User: The target is a bacterial two-component response regulator: MVKILLVEDNEMNRDMLKRRLFRKGYEVFIAVDGAEGVELAHSKMPDLILMDMSLPVMDGWEATRQIKADPKTKAIPVIALTAHAMAGDREKCLAAGCNDYDTKPVEFSRLLDKIEVCLKKATAP

The starting nanobody, numbered sequentially along its chain, is: QVQLQESGGGLVQAGGSLRLSCAASERTLSSFSMGWFRQGPGKEREFAAAIYKITGITYYADSVKGRFTISRDNDKNTVYLQMNSLKPDDTAVYYCAARKEPGLVSYLTPEAYDYWGQGTQVTVSS

A model of the two together, with the target as the first chain:
């Protein structure tokens, strides 16, 4: 079963995404701050991470940089979830090492397509 | 069930240093994320510092950042809080706390922690 780590502090967004991902056959783990996100990336070794960028304790940009800097976790694809549209966000995602990004509020079919693309690339020979 | 015991508290002059220790009785402390909380006179228990069990990431309350350092020695089954540049406002009972599993409650709140020590008094005189 494909494991997704969702790093999101907003209860409504978290519950909605978890339910929808579960219905698509994913196992979902939750972290509620960026440091916990890095912690669970190590302990759960998910197949993909959905990282909200506006998080308490440690923001998602810093969490992504730490994940991508560690040989144990750097191969895990990270999709950024950001409220800041467009021009600066792409460059921030590239700089942090994100594999893709999407904007909030989340449109699930678009996010699901991005998830499937990232998972396919991670397993491609 | 884990029993936690703090030590190292006492009376110190402003500008001084103390090192608090928190030892566990029967379990490896490496199985827990650890926190230090403090409760000053007439105040509620507030977060001071935390260390995450797998990554070792540390986080500090703004009021102590740069002055306090949390660390862990797994061989001694002990967590430390090094407190430097102490101020009278740091006077409090200091508690160590342990959290085994992540949850939906922030490590910054007492409710996130499953086990607590009995506390050690730190008094900073001017």
């Amino acid at each position: 079963m494909v494991k997704i780590l969702l790093v999101e502090d907003n209860e409504m967004n978290r519950d909605m995404l978890k339910r929808r991902l579960f219905r698509k056959g994913y196992e979902v783990f939750i972290a509620v701050d960026g440091a916990e996100g890095v912690e669970l990336a190590h302990s759960k070794m998910p197949d993909l991470i959905l990282m909200d960028m506006s998080l308490p304790v440690m923001d998602g940009w810093e969490a992504t940089r730490q994940i991508k800097a560690d040989p144990k976790t750097k191969a895990i694809p990270v999709i950024a979830l950001t409220a800041h549209a467009m021009a600066g966000d792409r460059e921030k995602c590239l700089a942090a090492g994100c594999n893709d990004y999407d904007t909030k509020p989340v449109e699930f079919s678009r996010l699901l397509d991005k998830i499937e693309v990232c998972l396919k690339k991670a397993t491609a020979p | 069930q884990v029993q936690l015991q703090e030590s190292g508290g006492g009376l110190v002059q402003a500008g001084g240093s103390l090192r608090l220790s928190c030892a566990a009785s029967e379990r490896t402390l490496s199985s827990f994320s650890m926190g230090w909380f403090r409760q000053g006179p007439g105040k509620e228990r507030e977060f001071a510092a935390a260390i995450y069990k797998i990554t070792g990431i540390t986080y500090y309350a703004d009021s102590v950042k740069g002055r306090f350092t949390i660390s862990r020695d797994n061989d001694k089954n002990t967590v430390y809080l090094q407190m430097n540049s102490l101020k009278p406002d740091d006077t409090a009972v200091y508690y160590c706390a342990a959290r085994k599993e992540p949850g939906l409650v922030s490590y910054l709140t007492p409710e996130a922690y499953d086990y607590w020590g009995q506390g050690t008094q730190v008094t900073v005189s001017s």

Expert: All structures and binding effects discussed here are computed predictions rather than measurements.

User: The first step is I54R, in the binder's CDR2. How does it fare?

Expert: It is predicted to be strongly deleterious. Ile54 rests against target Glu39 and Ser43, both on a helix, and its backbone hydrogen bonds to that glutamate. The arginine variant has no reliable modelled pose, so its contacts are unknown. A positive charge near glutamate looks attractive, but a long, flexible side chain may fit this surface poorly. The starting sequence remains the working design.

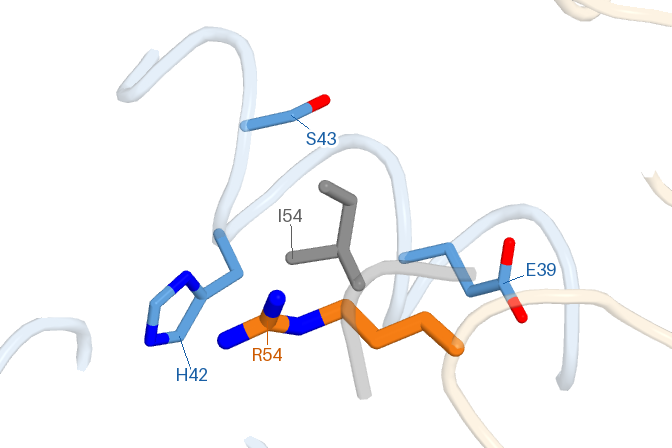
I54R beside target Glu39, His42 and Ser43, with the old side chain gray, the new one orange and target residues blue. In every panel, a dashed line is a polar contact in that particular model; the discussion ignores those that don't recur across predictions.

User: What about I57Y and Y59D together, also in CDR2?

Expert: The pair is far inferior by the score and is dropped. Binder Ile57 touches target Ala35, Val38 and Met58, while binder Tyr59 lies against target Val57. The variant cannot be placed with confidence. A bulky ring could crowd this nonpolar patch, and an aspartate could be costly to bury there, but neither swap can be blamed individually.

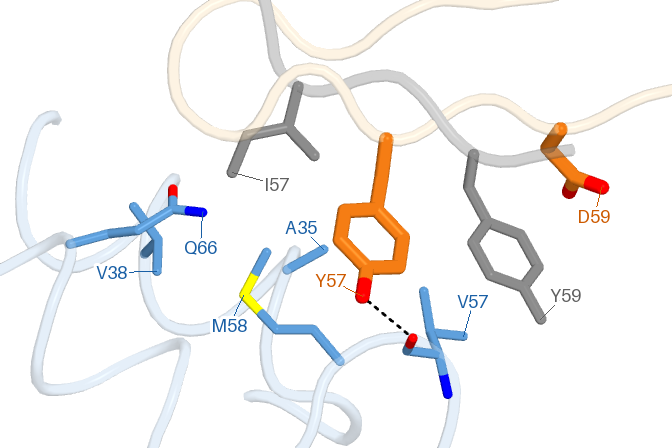
I57Y and Y59D with target Ala35, Val38, Val57, Met58 and Gln66.

User: What does P102L do in CDR3?

Expert: The prediction is strongly deleterious, so proline stays. Pro102 sits against target Glu36 and Leu40, and no dependable pose emerges with leucine. Leucine may reach too far for the space beside the helix, though that is only an inference.

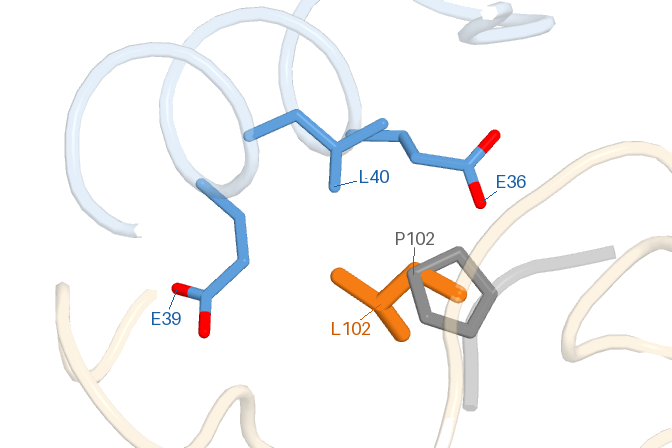
P102L near target Glu36, Glu39 and Leu40.

User: And K53N, in CDR2?

Expert: That swap is inferior by the score and is not kept. Lys53 bonds to target Glu39 through its backbone, which asparagine could also supply, and the variant's pose is uncertain. The contacts leave the loss unexplained, although removing a positive charge near an acidic surface may contribute.

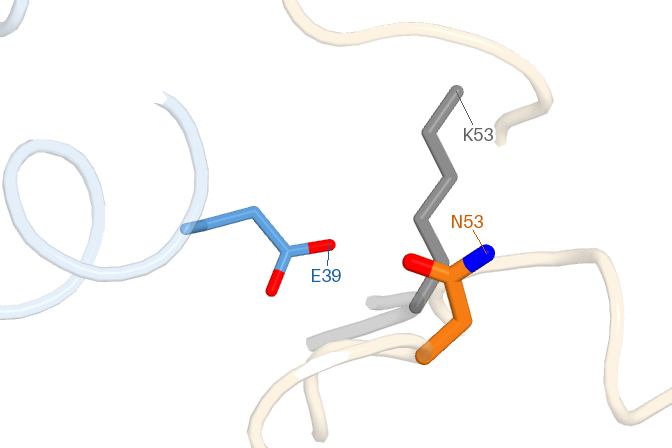
K53N alongside target Glu39.

User: How does Y52F, next door, turn out?

Expert: It is predicted to be beneficial and enters the working design. Tyr52 hydrogen bonds to target Asp33 and lays its ring against target Ala35, Glu36 and Glu39. Phenylalanine lacks the hydroxyl and loses the bond, but keeps the ring contacts. Binder Tyr107 now touches and hydrogen bonds to target Asp33, which may compensate. Meanwhile, binder Pro102 loses contact with target Glu36, and binder Leu108 with target Val57.

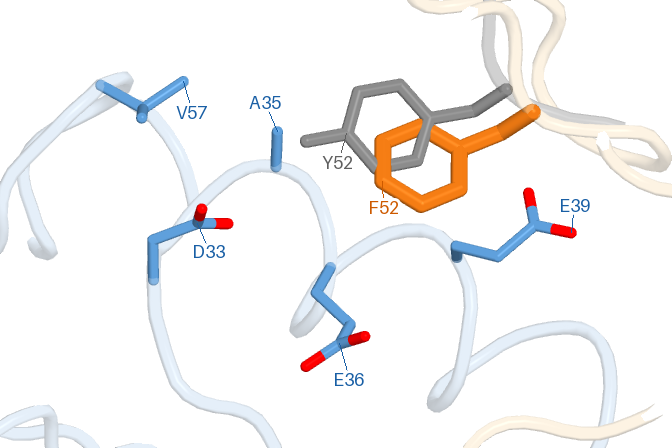
Y52F with target Asp33, Ala35, Glu36, Glu39 and Val57.

User: The next step is S106M, in CDR3. What happens?

Expert: The result is inferior by the score, so serine remains. Ser106 only grazes target Val32, whereas methionine reaches target Pro56. Binder Tyr59 gains contact with target Ala35 and Met58, but binder Tyr107 loses its hydrogen bond to target Asp33. The added nonpolar contact may not repay disturbing the polar contacts around that aspartate.

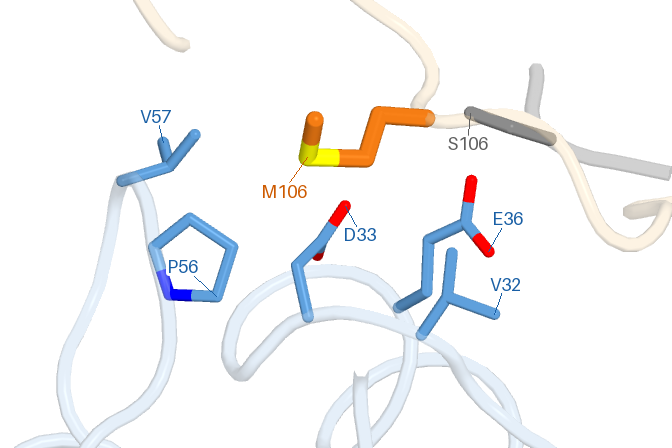
S106M among target Val32, Asp33, Glu36, Pro56 and Val57.

User: What about T55H, in CDR2?

Expert: It is predicted to be strongly deleterious and is discarded. Thr55 nestles against target Val38, Glu39 and His42, hydrogen bonding to the glutamate through both backbone and side chain. The histidine variant yields no trustworthy pose. Its ring probably cannot reproduce the short reach of threonine's hydroxyl in this space.

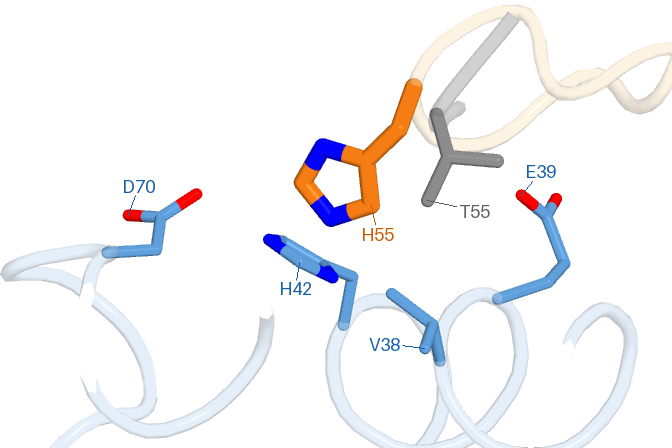
T55H laid onto the earlier design's pose, with target Val38, Glu39, His42 and Asp70.

User: How does Y107D fare in CDR3?

Expert: By the score it is far inferior, and tyrosine stays. Tyr107 hydrogen bonds to target Asp33 and lies against both that residue and target Glu36. With aspartate, the binder's placement is uncertain. Repulsion is a plausible cause, since the swap puts a negative charge beside these acidic side chains.

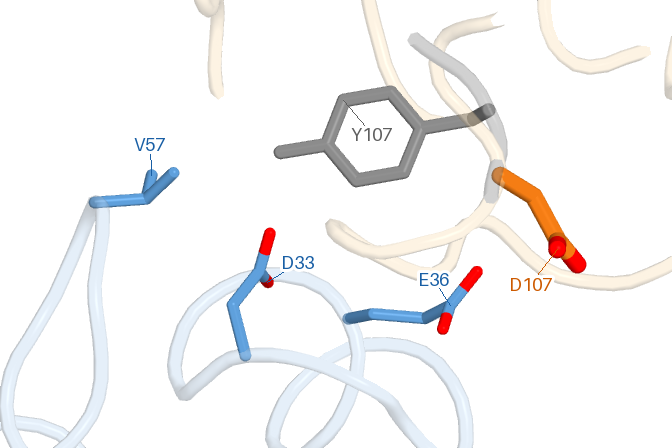
Y107D laid onto the earlier design's pose, with target Asp33, Glu36 and Val57.

User: And Y107H at the same position?

Expert: This one is predicted to be neutral, leaving the working design unchanged. Histidine keeps the hydrogen bond to target Asp33. In place of tyrosine's packing, it has a backbone hydrogen bond to target Glu36 and contact with target Val57, which binder Leu108 also touches again. A polar ring without a negative charge seems an adequate substitute.

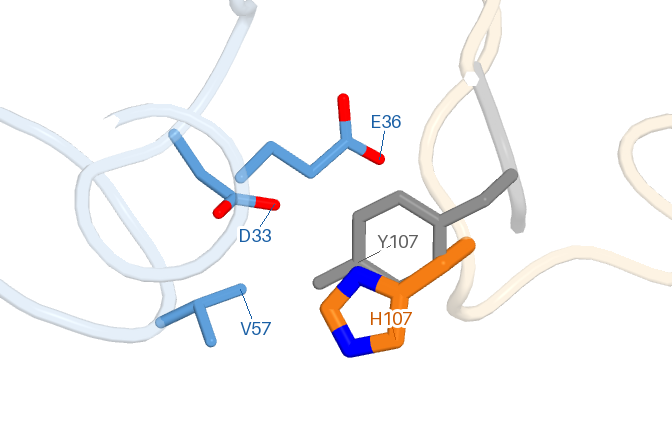
Y107H beside target Asp33, Glu36 and Val57.

User: What does I57M do in CDR2?

Expert: It is superior by the score and is carried forward. Isoleucine contacts target Ala35, Val38 and Met58, while the longer methionine reaches target Gln66 instead. Binder Tyr59 shifts from target Val57 to target Ala35 and Met58, and binder Pro102 gains contact with target Glu39. Binder Tyr107 loses its bond and packing with target Asp33. An unbranched side chain may leave room for Tyr59 to cover the nonpolar patch.

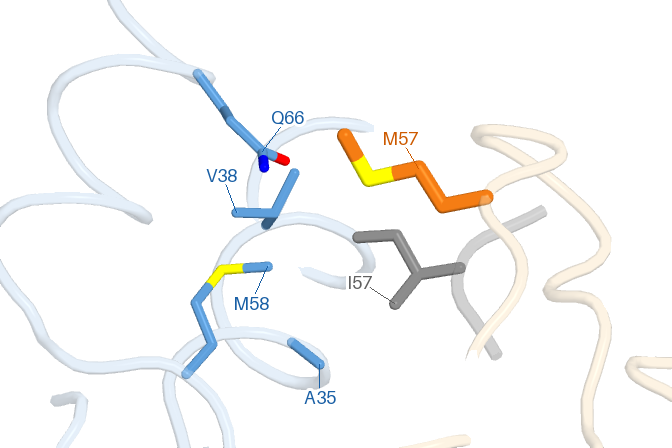
I57M with target Ala35, Val38, Met58 and Gln66.

User: How about P102V, in CDR3?

Expert: The swap is predicted to be beneficial, and the working design takes it. Valine touches target Glu39 and Leu40, just as proline does. Nearby, binder Ser106 gains a hydrogen bond to target Asp33, while binder Tyr107 stops resting on target Glu36. The benefit may come from a small adjustment of the loop. Valine is also more compact than leucine, which could explain their different outcomes, although the surrounding sequence differs too.

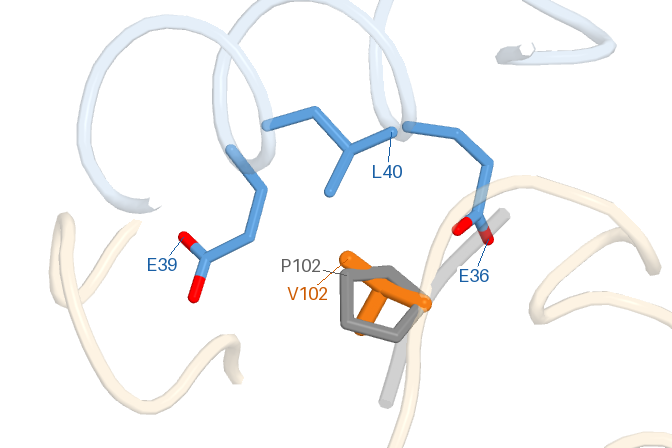
P102V near target Glu36, Glu39 and Leu40.

User: What comes of V105L, further along that loop?

Expert: It is about level by the score, so valine stays. Either side chain only brushes target Val32 and Glu36, and the extra carbon finds no new partner. Binder Thr55 loses contact with target Val38, at no evident cost.

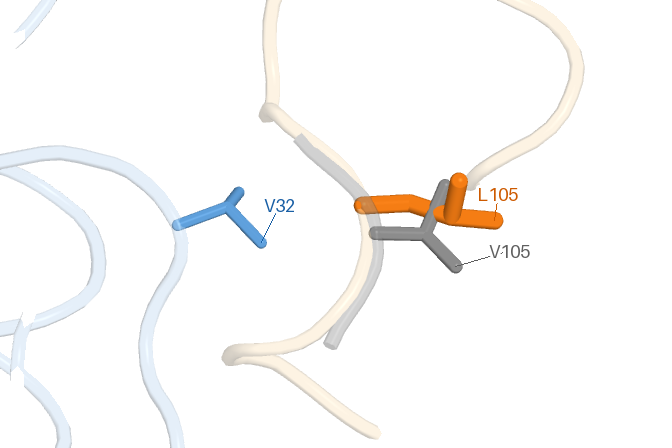
V105L next to target Val32.

User: And its neighbor, with L104S?

Expert: The predicted effect is neutral, and leucine is retained. Leu104 leans on target Ile30, in a strand, while serine only skims that residue and target Val32. This hydrophobic contact apparently contributes little.

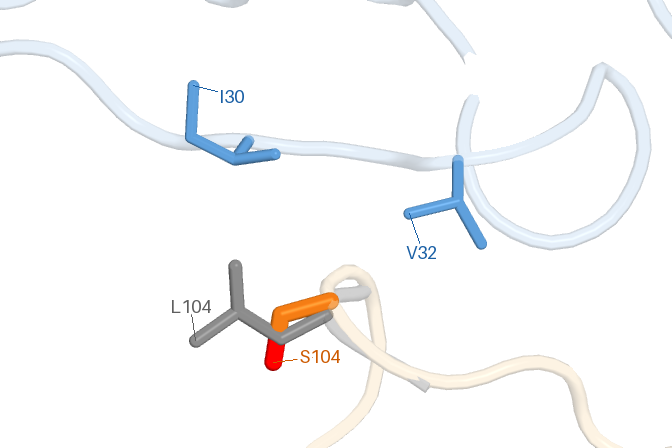
L104S beside target Ile30 and Val32.

User: The next step combines Y107H and T109R in CDR3. What is the outcome?

Expert: Together they are superior by the score, and both join the working design. Histidine keeps the backbone hydrogen bond that Tyr107 now makes to target Glu36, but gives up contact with target Ala35 and Val57. Neither threonine nor arginine at binder position 109 touches the target consistently, so the contacts do not explain the gain. Added positive charge might suit this acidic surface. However, T109R never appears alone, and the neutral result for Y107H comes from an earlier design, so neither earns sole credit.

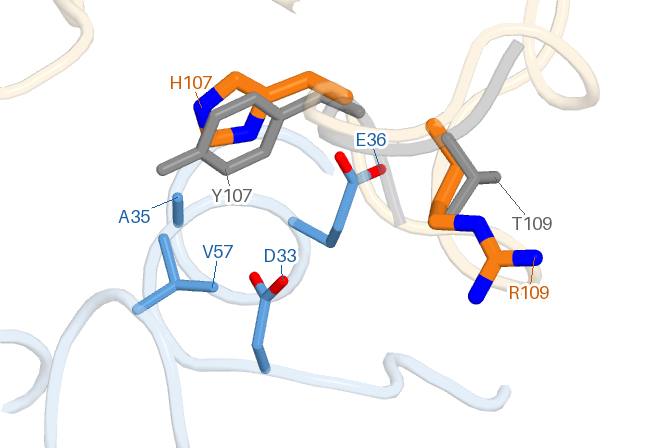
Y107H and T109R with target Asp33, Ala35, Glu36 and Val57.

User: What does L104S do in this working design?

Expert: Again it is predicted to be neutral and is not adopted. Leucine's contact with target Ile30 gives way to glancing contact with target Ile30 and Val32. The repeat strengthens the inference that this position does not need a large hydrophobic side chain.

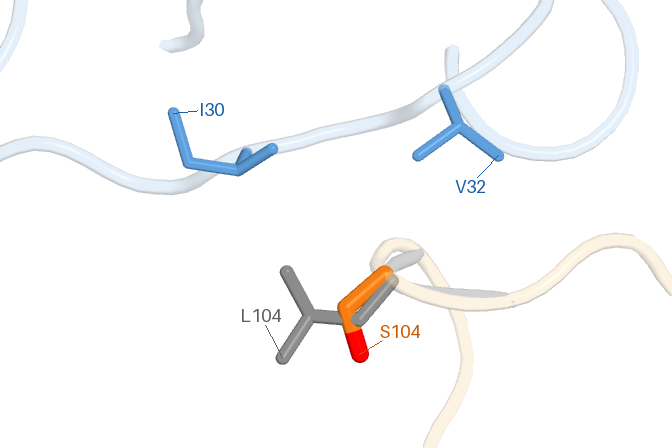
L104S with target Ile30 and Val32.

User: How does T55W fare in CDR2?

Expert: It is far inferior by the score, so threonine stays. Thr55 now touches target Glu39 and His42, and tryptophan extends that to target Ala35, Val38 and Gln66. The backbone bond to target Glu39 survives, but the side-chain bond disappears, as does binder Lys53's backbone bond to the same glutamate. Binder Met57 also loses target Gln66, while binder His107 gains a hydrogen bond to target Glu36. Broader packing apparently cannot replace the hydrogen bonds around target Glu39.

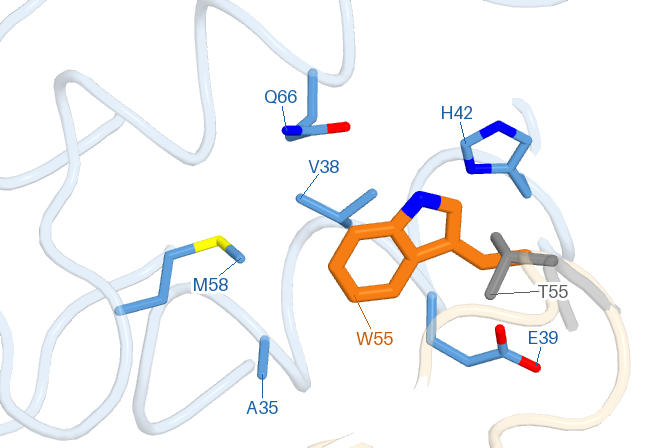
T55W among target Ala35, Val38, Glu39, His42, Met58 and Gln66.

User: What about G103V, in CDR3?

Expert: This swap is predicted to be strongly deleterious and is set aside. The backbone of Gly103 hydrogen bonds to the backbone of target Val32 and to target Glu36. Valine loses both bonds and scarcely reaches that glutamate. Binder Val102 and His107 gain interactions with target Glu36, but binder Thr55 and Val102 stop packing against target Glu39. Having no side chain, glycine probably permits a close approach or a backbone shape that valine cannot match.

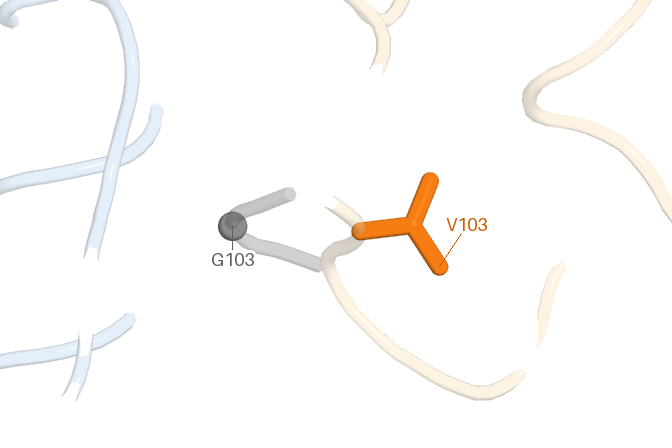
G103V, with the old binder laid onto the new pose.

User: And S106Y, in the same loop?

Expert: By the score, it is far inferior to the working design, which keeps serine. Ser106 hydrogen bonds to target Asp33. Tyrosine trades that bond for packing against target Val32, Asp33 and Pro56. Binder His107 gains contact with target Val57, while binder Thr55 loses its packing on target Glu39. As with methionine, a larger side chain seems to cost more in polar contacts than it returns in surface coverage.

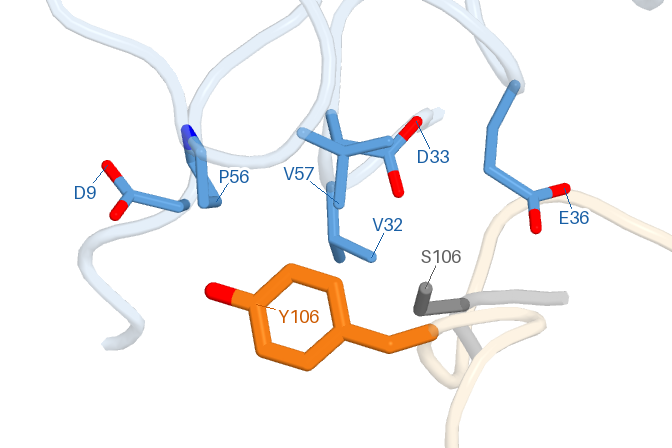
S106Y with target Asp9, Val32, Asp33, Glu36, Pro56 and Val57.

User: Which design is best overall?

Expert: The one carrying Y52F, I57M, P102V, Y107H and T109R. It is far superior to the start by the score, and its interface is predicted with confidence.

Its sequence is: QVQLQESGGGLVQAGGSLRLSCAASERTLSSFSMGWFRQGPGKEREFAAAIFKITGMTYYADSVKGRFTISRDNDKNTVYLQMNSLKPDDTAVYYCAARKEVGLVSHLRPEAYDYWGQGTQVTVSS

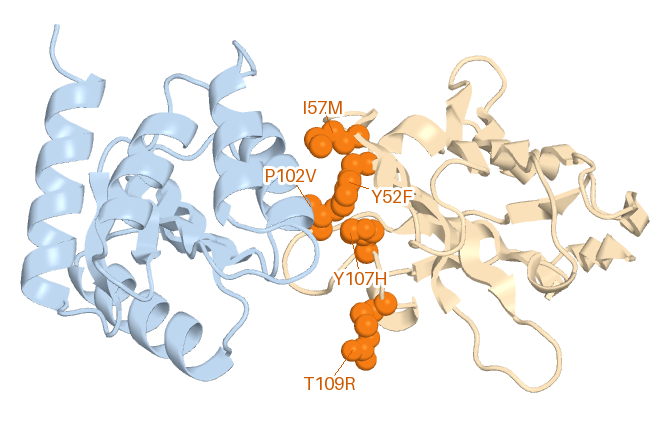
The whole final complex, with the target pale blue, the binder pale orange and side chains that differ from the start as orange spheres.

User: What does this target want from a binder?

Expert: The predictions favor well-placed hydrogen bonds to its acidic residues. Target Glu39 is held by the backbones of binder Lys53, Ile54 and Thr55, plus the threonine's hydroxyl. Target Glu36 forms a salt bridge with binder Arg99 and bonds to the backbones of binder Gly103 and His107. That glycine also pairs with the backbone of target Val32, and the binder's small, polar Ser106 bonds to target Asp33.

Around these bonds, the predictions favor closely fitting nonpolar groups on the binder: phenylalanine at 52 and isoleucine at 54 against the helix, flexible methionine at 57 reaching target Gln66, tyrosine at 59 over target Ala35 and Met58, and compact valine at 102 beside target Leu40. Histidine at 107 and arginine at 109 are favored as a pair, while binder positions 104 and 105 tolerate the swaps tried.

On the binder, the predictions disfavor bulk at 55, 103 and 106, arginine at 54, asparagine at 53, leucine at 102, aspartate at 107, and I57Y combined with Y59D. Extra packing tends to be a poor trade when it costs a hydrogen bond to target Asp33 or Glu39.